# Editing a minibinder against phosphoribosyl-dephospho-CoA transferase

The target was phosphoribosyl-dephospho-CoA transferase from Lactobacillaceae.

Target sequence: MITDSALPEWAQAMLNESPYVIVRRGCQADRIPVGLRGYQKSQRFGAWIEPSQIAETVTPHQALGLLQHLSPERAALPAFQKLTALLPLLSGFEWGVGGSLQFELVTGLKMARAVSDVDVIMTRPETPMTVPEAQDLISELKAIAGAHADIQVVHGQAGFSLEEYAQNRADSILMKTSHGPVLSEDPWHFKEA

Starting binder sequence: MVPPGADDPGSLARPSPDADFEPTPVPYDPDDDGLFDLAGLTPEDLELWRRVMRRRRARRRQQ

All structures and binding outcomes described here were computed, not measured.

## L38A and A39T

The first mutant, L38A with A39T, left predicted binding about the same. Binder L38 had only grazed target R24, whereas alanine rested against R25 and S178. Binder T39 added a hydrogen bond to target R24 and contact with W48. These extra contacts brought no net benefit, so the starting design remained the running best.

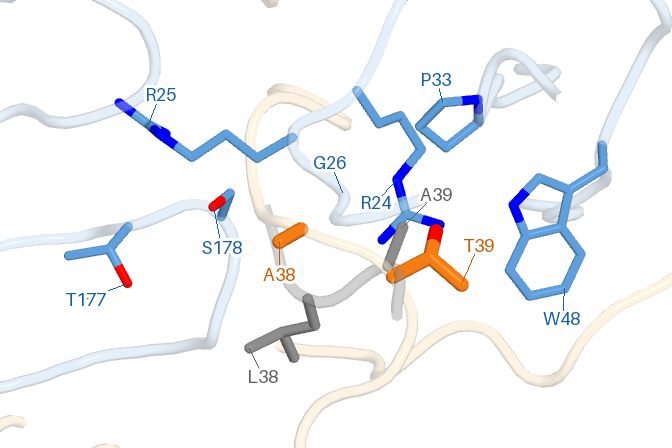
L38A and A39T near target R24, R25, W48 and S178, with old side chains gray, new ones orange and target residues blue. The close-ups each come from a single predicted structure, whose polar contacts are dashed; some don't hold up in repeat predictions, and the text doesn't count them.

## R14Y and V26Q

R14Y with V26Q came out level in the prediction. In the binder's strand, tyrosine gave up arginine's salt bridge to target E56 but kept the packing against P19, Y20 and E56 and the backbone hydrogen bonds, suggesting that the charge was dispensable. Binder loop residue Q26 merely brushed target R24.

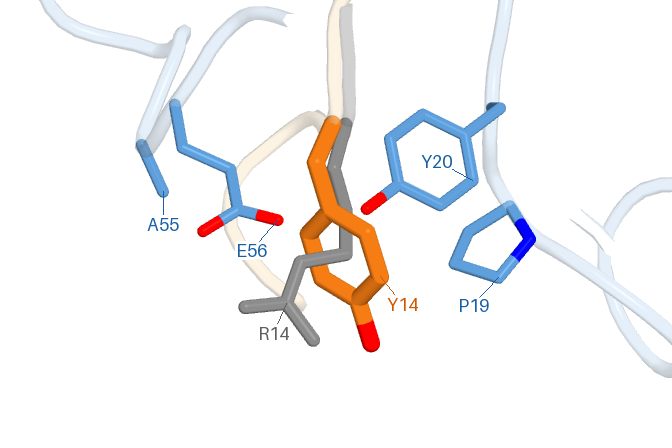
R14Y beside target P19, Y20, A55 and E56.

## L12V and V52L

Combining L12V and V52L made little difference to predicted binding. Binder strand residue 12 still lay against target Q102, F103 and V106, exchanging I22 for Y20. In the binder's second helix, residue 52 traded target L183 for L174, one hydrophobic partner for another.

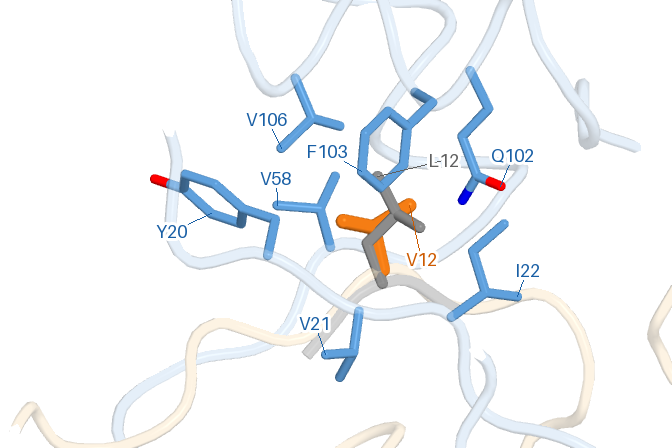
L12V among target Y20, I22, Q102, F103 and V106.

## A13L and D20N

With A13L and D20N, the modelled interface improved. Binder L13 kept the strand's backbone bond to target V21 and extended its packing from I54 to V23 and T57, plausibly covering nonpolar surface that alanine could not reach. D20N removed a negative loop charge near target D4, which may have eased repulsion. Either edit could have been responsible, and both entered the running best.

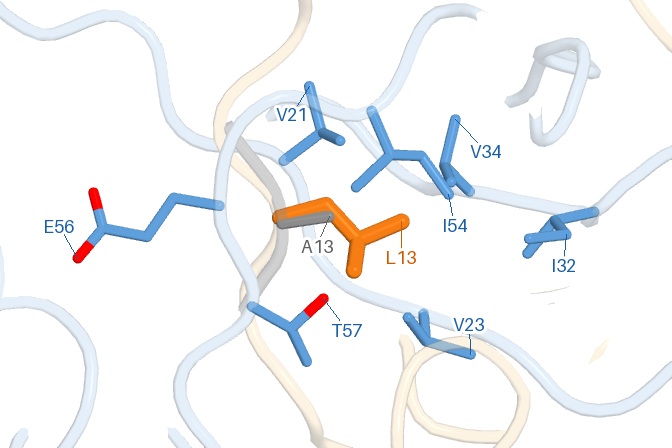
A13L beside target V21, V23, I54 and T57.

## L12V and Q63K

Paired with Q63K, L12V was predicted neither to strengthen nor to weaken binding. Valine again swapped target I22 for Y20 while holding its backbone bond to V58. At the binder's C-terminus, lysine lost glutamine's hydrogen bond to target H148 without evident cost.

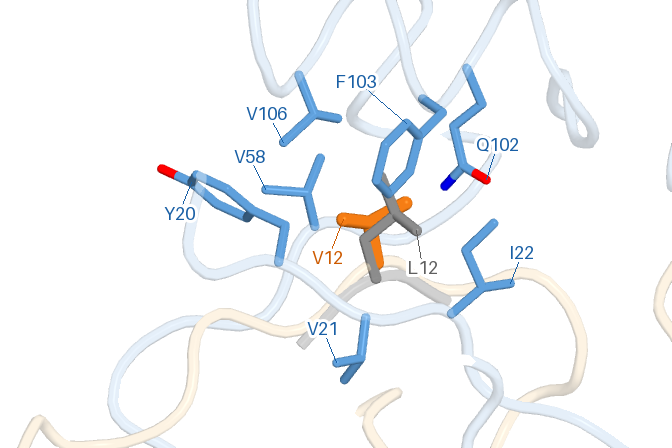
L12V with target Y20, I22, V58 and F103.

## S11E and E22L

The mutant carrying S11E and E22L was far less likely to bind, by the model. Binder S11 had sat against target V23 and paired with its backbone, while binder loop residue E22 had formed a salt bridge to target R31 and a backbone bond to W48. The mutant could not be placed reliably on the target, so its contacts were unknown. A larger, charged residue may have disrupted the strand, the salt bridge may have mattered, or both.

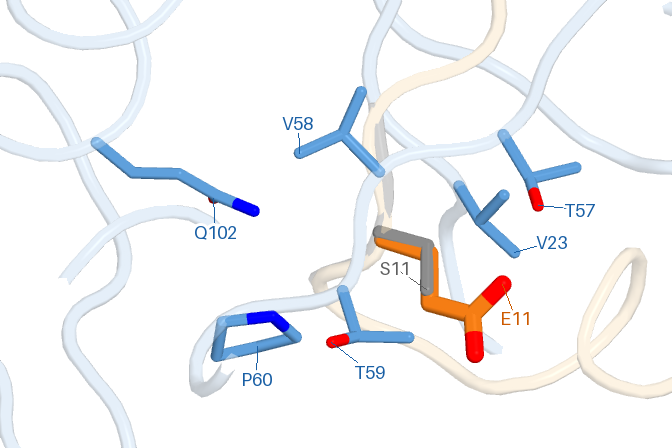
S11E shown with target V23, T57, V58 and Q102.

## M1Q and P9A

Predicted binding held steady after M1Q and P9A. The binder's first residue skimmed target P51 in either form. Binder P9 had nestled against target R25 and Q157, while alanine made only glancing contacts, so this loop proline appeared replaceable.

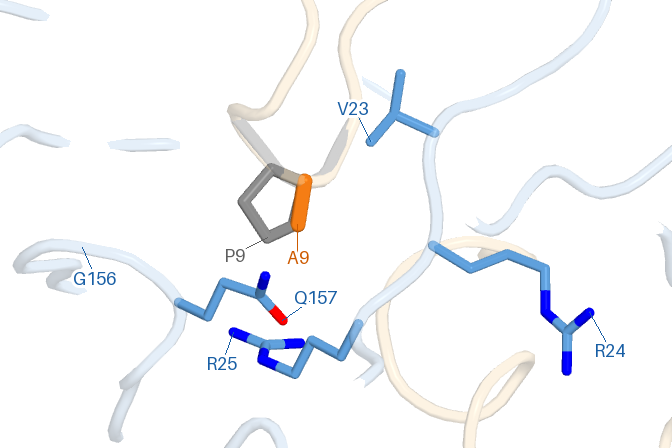
P9A near target V23, R24, R25 and Q157.

## L12F and R56V

L12F and R56V left the modelled interface about as good as before. Phenylalanine kept leucine's target partners and added Y20. R56V removed a positive helix charge near target K176, but binder L41 and D45 lost contact with target P181, perhaps offsetting any gain.

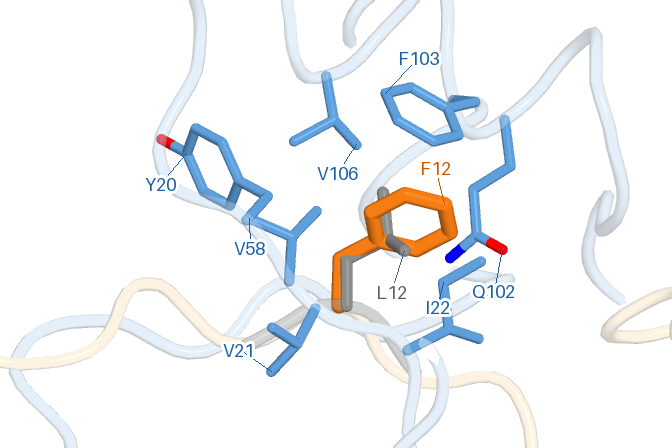
L12F among target Y20, I22, Q102, F103 and V106.

## L35E and R59H

The L35E and R59H mutant roughly matched the running best in the prediction. In the binder's first helix, glutamate formed salt bridges with target R25 and K176, while R59H removed a like-charge pairing with target R169. Binder G10, however, lost its backbone bond to target V23. Exposed salt bridges often yield little because charged groups must shed water to pair, which may have applied here.

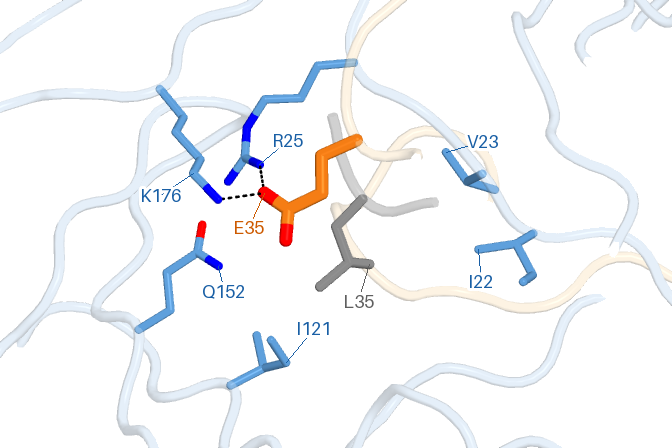
L35E near target R25, I121 and K176.

## D8I and G40V

D8I with G40V was predicted to strengthen binding. Binder G40 had lacked a stable partner, but valine lay against target P33 and W48 and made a backbone bond to R25. A branched hydrophobic residue suited those rings and may also have steadied the loop. Binder I8 only brushed target V23, T59 and P60, although its contribution could not be separated. Both edits were carried forward.

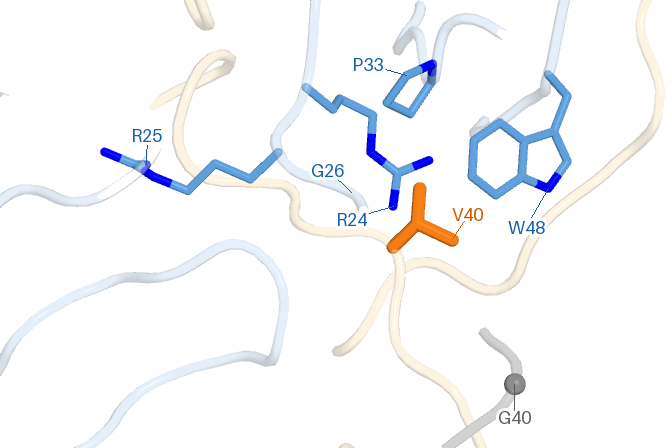
G40V near target R25, P33 and W48, with the old binder superimposed on the new pose.

## I8S and A19D

After I8S and A19D, predicted binding was weaker. Serine lost isoleucine's light contacts with target T59 and P60. Binder A19 had rested on target Q53, which aspartate hardly reached, and the backbone bonds from binder N20 and F21 to target Q53 and D4 disappeared. Either polar replacement could have loosened its loop, and neither was kept.

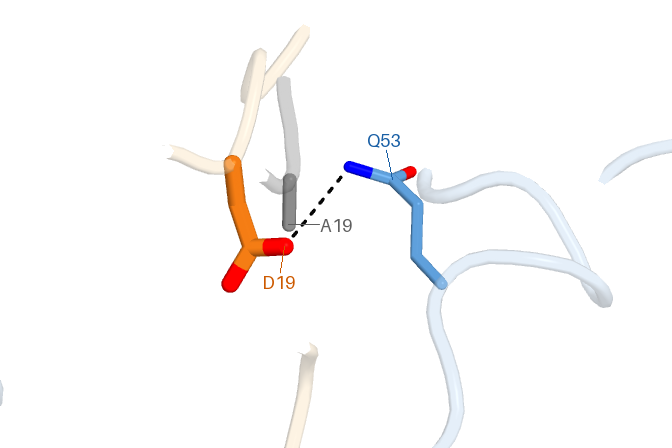
A19D beside target Q53.

## F21L and L38F

F21L with L38F came out far ahead in the prediction. Binder F38 retained a backbone bond to target R24 and gained packing against R25, K176, G180 and P181. An aromatic ring can lie along proline and the long stems of basic residues, which may explain the fit. Nearby, binder F36 also engaged target R24.

Binder F21 had contacted a broad hydrophobic patch including target L7, L15, V21, L36 and I49, yet leucine kept only I49. The contacts therefore pointed toward L38F as the source of the gain, but no mutant isolated it. Both edits joined the running best.

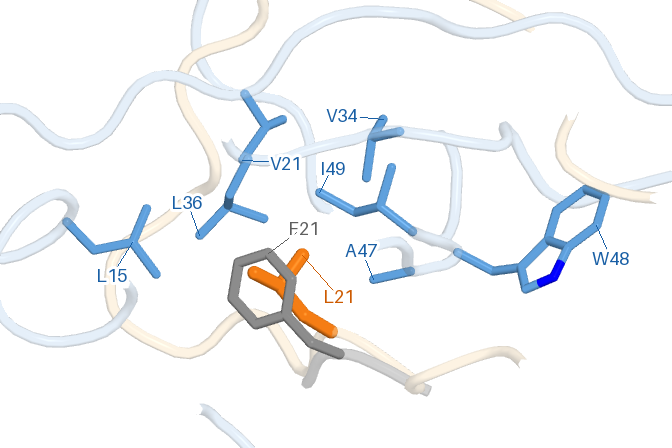
F21L with target L15, V21, L36, A47 and I49.

## L12W and R59K

L12W and R59K produced no clear shift in predicted binding. Tryptophan added contact with target Y20 and V21 and a hydrogen bond to Q102, again suggesting a site tolerant of different sizes. Binder K59 lost arginine's salt bridge to target E164 but also drew away from the like-charged R169, changes that may have cancelled.

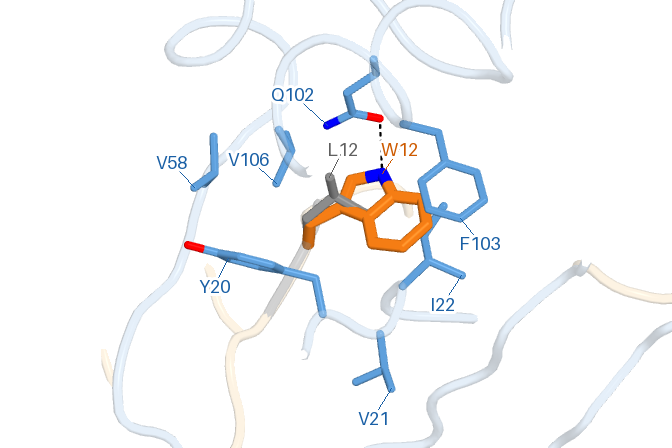
L12W among target Y20, V21, Q102 and F103.

## G10T and P15S

The modelled interface deteriorated with G10T and P15S, at opposite ends of the binder's strand. Threonine preserved glycine's backbone bonds and added contact with target P60 and I121. Serine exchanged proline's packing against target V21 and I49 for hydrogen bonding to P19. Losing proline's rigid nonpolar ring, or glycine's backbone freedom, may have outweighed the additions, and the edits were dropped.

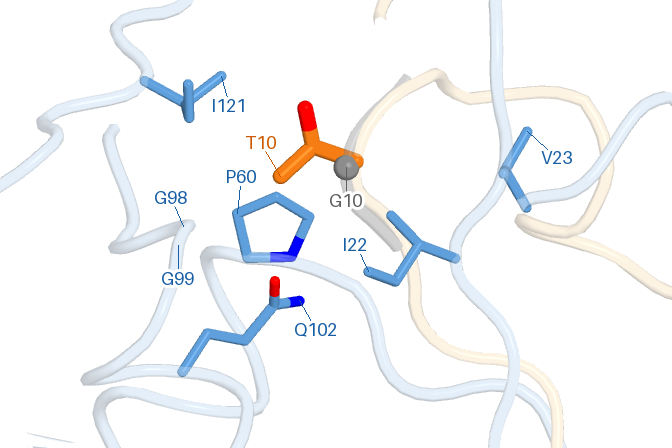
G10T near target V23, P60, Q102 and I121.

## L13K and D37P

L13K with D37P fell far behind in the prediction, and no dependable bound arrangement emerged. Lysine introduced a charge where binder L13 had covered target V23, I54 and T57. Binder D37 had formed salt bridges with target R25, R37 and K176 and a backbone bond to R25, whereas proline has neither a charge nor a backbone NH. Either change could have accounted for the loss.

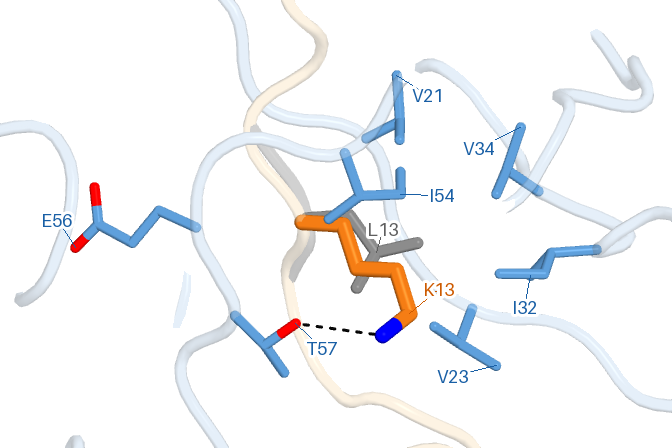
L13K shown with target V21, V23, I54 and T57.

## The final design

The overall best carried D8I, A13L, D20N, F21L, L38F and G40V. Its interface was modelled with confidence, and its predicted binding was far stronger than that of the starting design.

Final binder sequence: MVPPGADIPGSLLRPSPDANLEPTPVPYDPDDDGLFDFAVLTPEDLELWRRVMRRRRARRRQQ

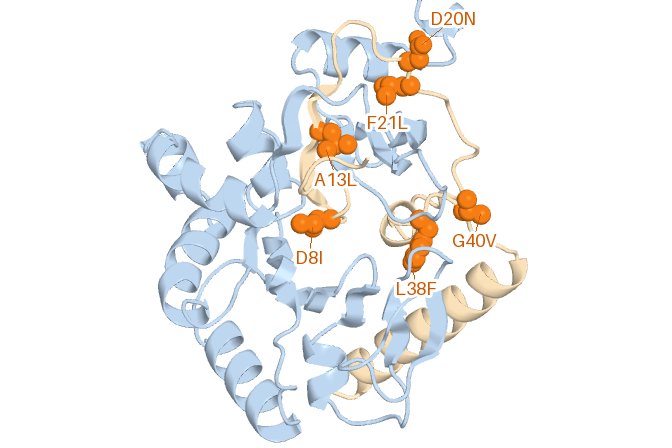
The final complex, with the target pale blue, the binder pale orange and side chains that differ from the start as orange spheres.

The predictions favored a binder strand at positions 10–15, bonded through its backbone to target V21, V23, A55, E56 and V58. The best version had small residues at 10 and 11, leucine at 13 and proline at 15. Binder position 12 accepted hydrophobic residues from valine to tryptophan, with no evident reward for bulk.

Further along the binder, the favored combination had neutral N20, acidic E22 and D37 facing basic target residues, and aromatic F38 against target R25, K176 and P181. Leucine sufficed at binder position 21. Hydrophobic residues at 8 and 40 accompanied a gain, although neither held a firm contact in the final model. Binder L48, W49 and V52 supplied a nonpolar helix face against target L174.

The predictions disfavored mutants that put charge at binder position 11, 13 or 19, removed the acid at 22 or 37, or replaced I8, G10 or P15 with small polar residues. Because these edits came in pairs, each warning applied most firmly to the pair tested.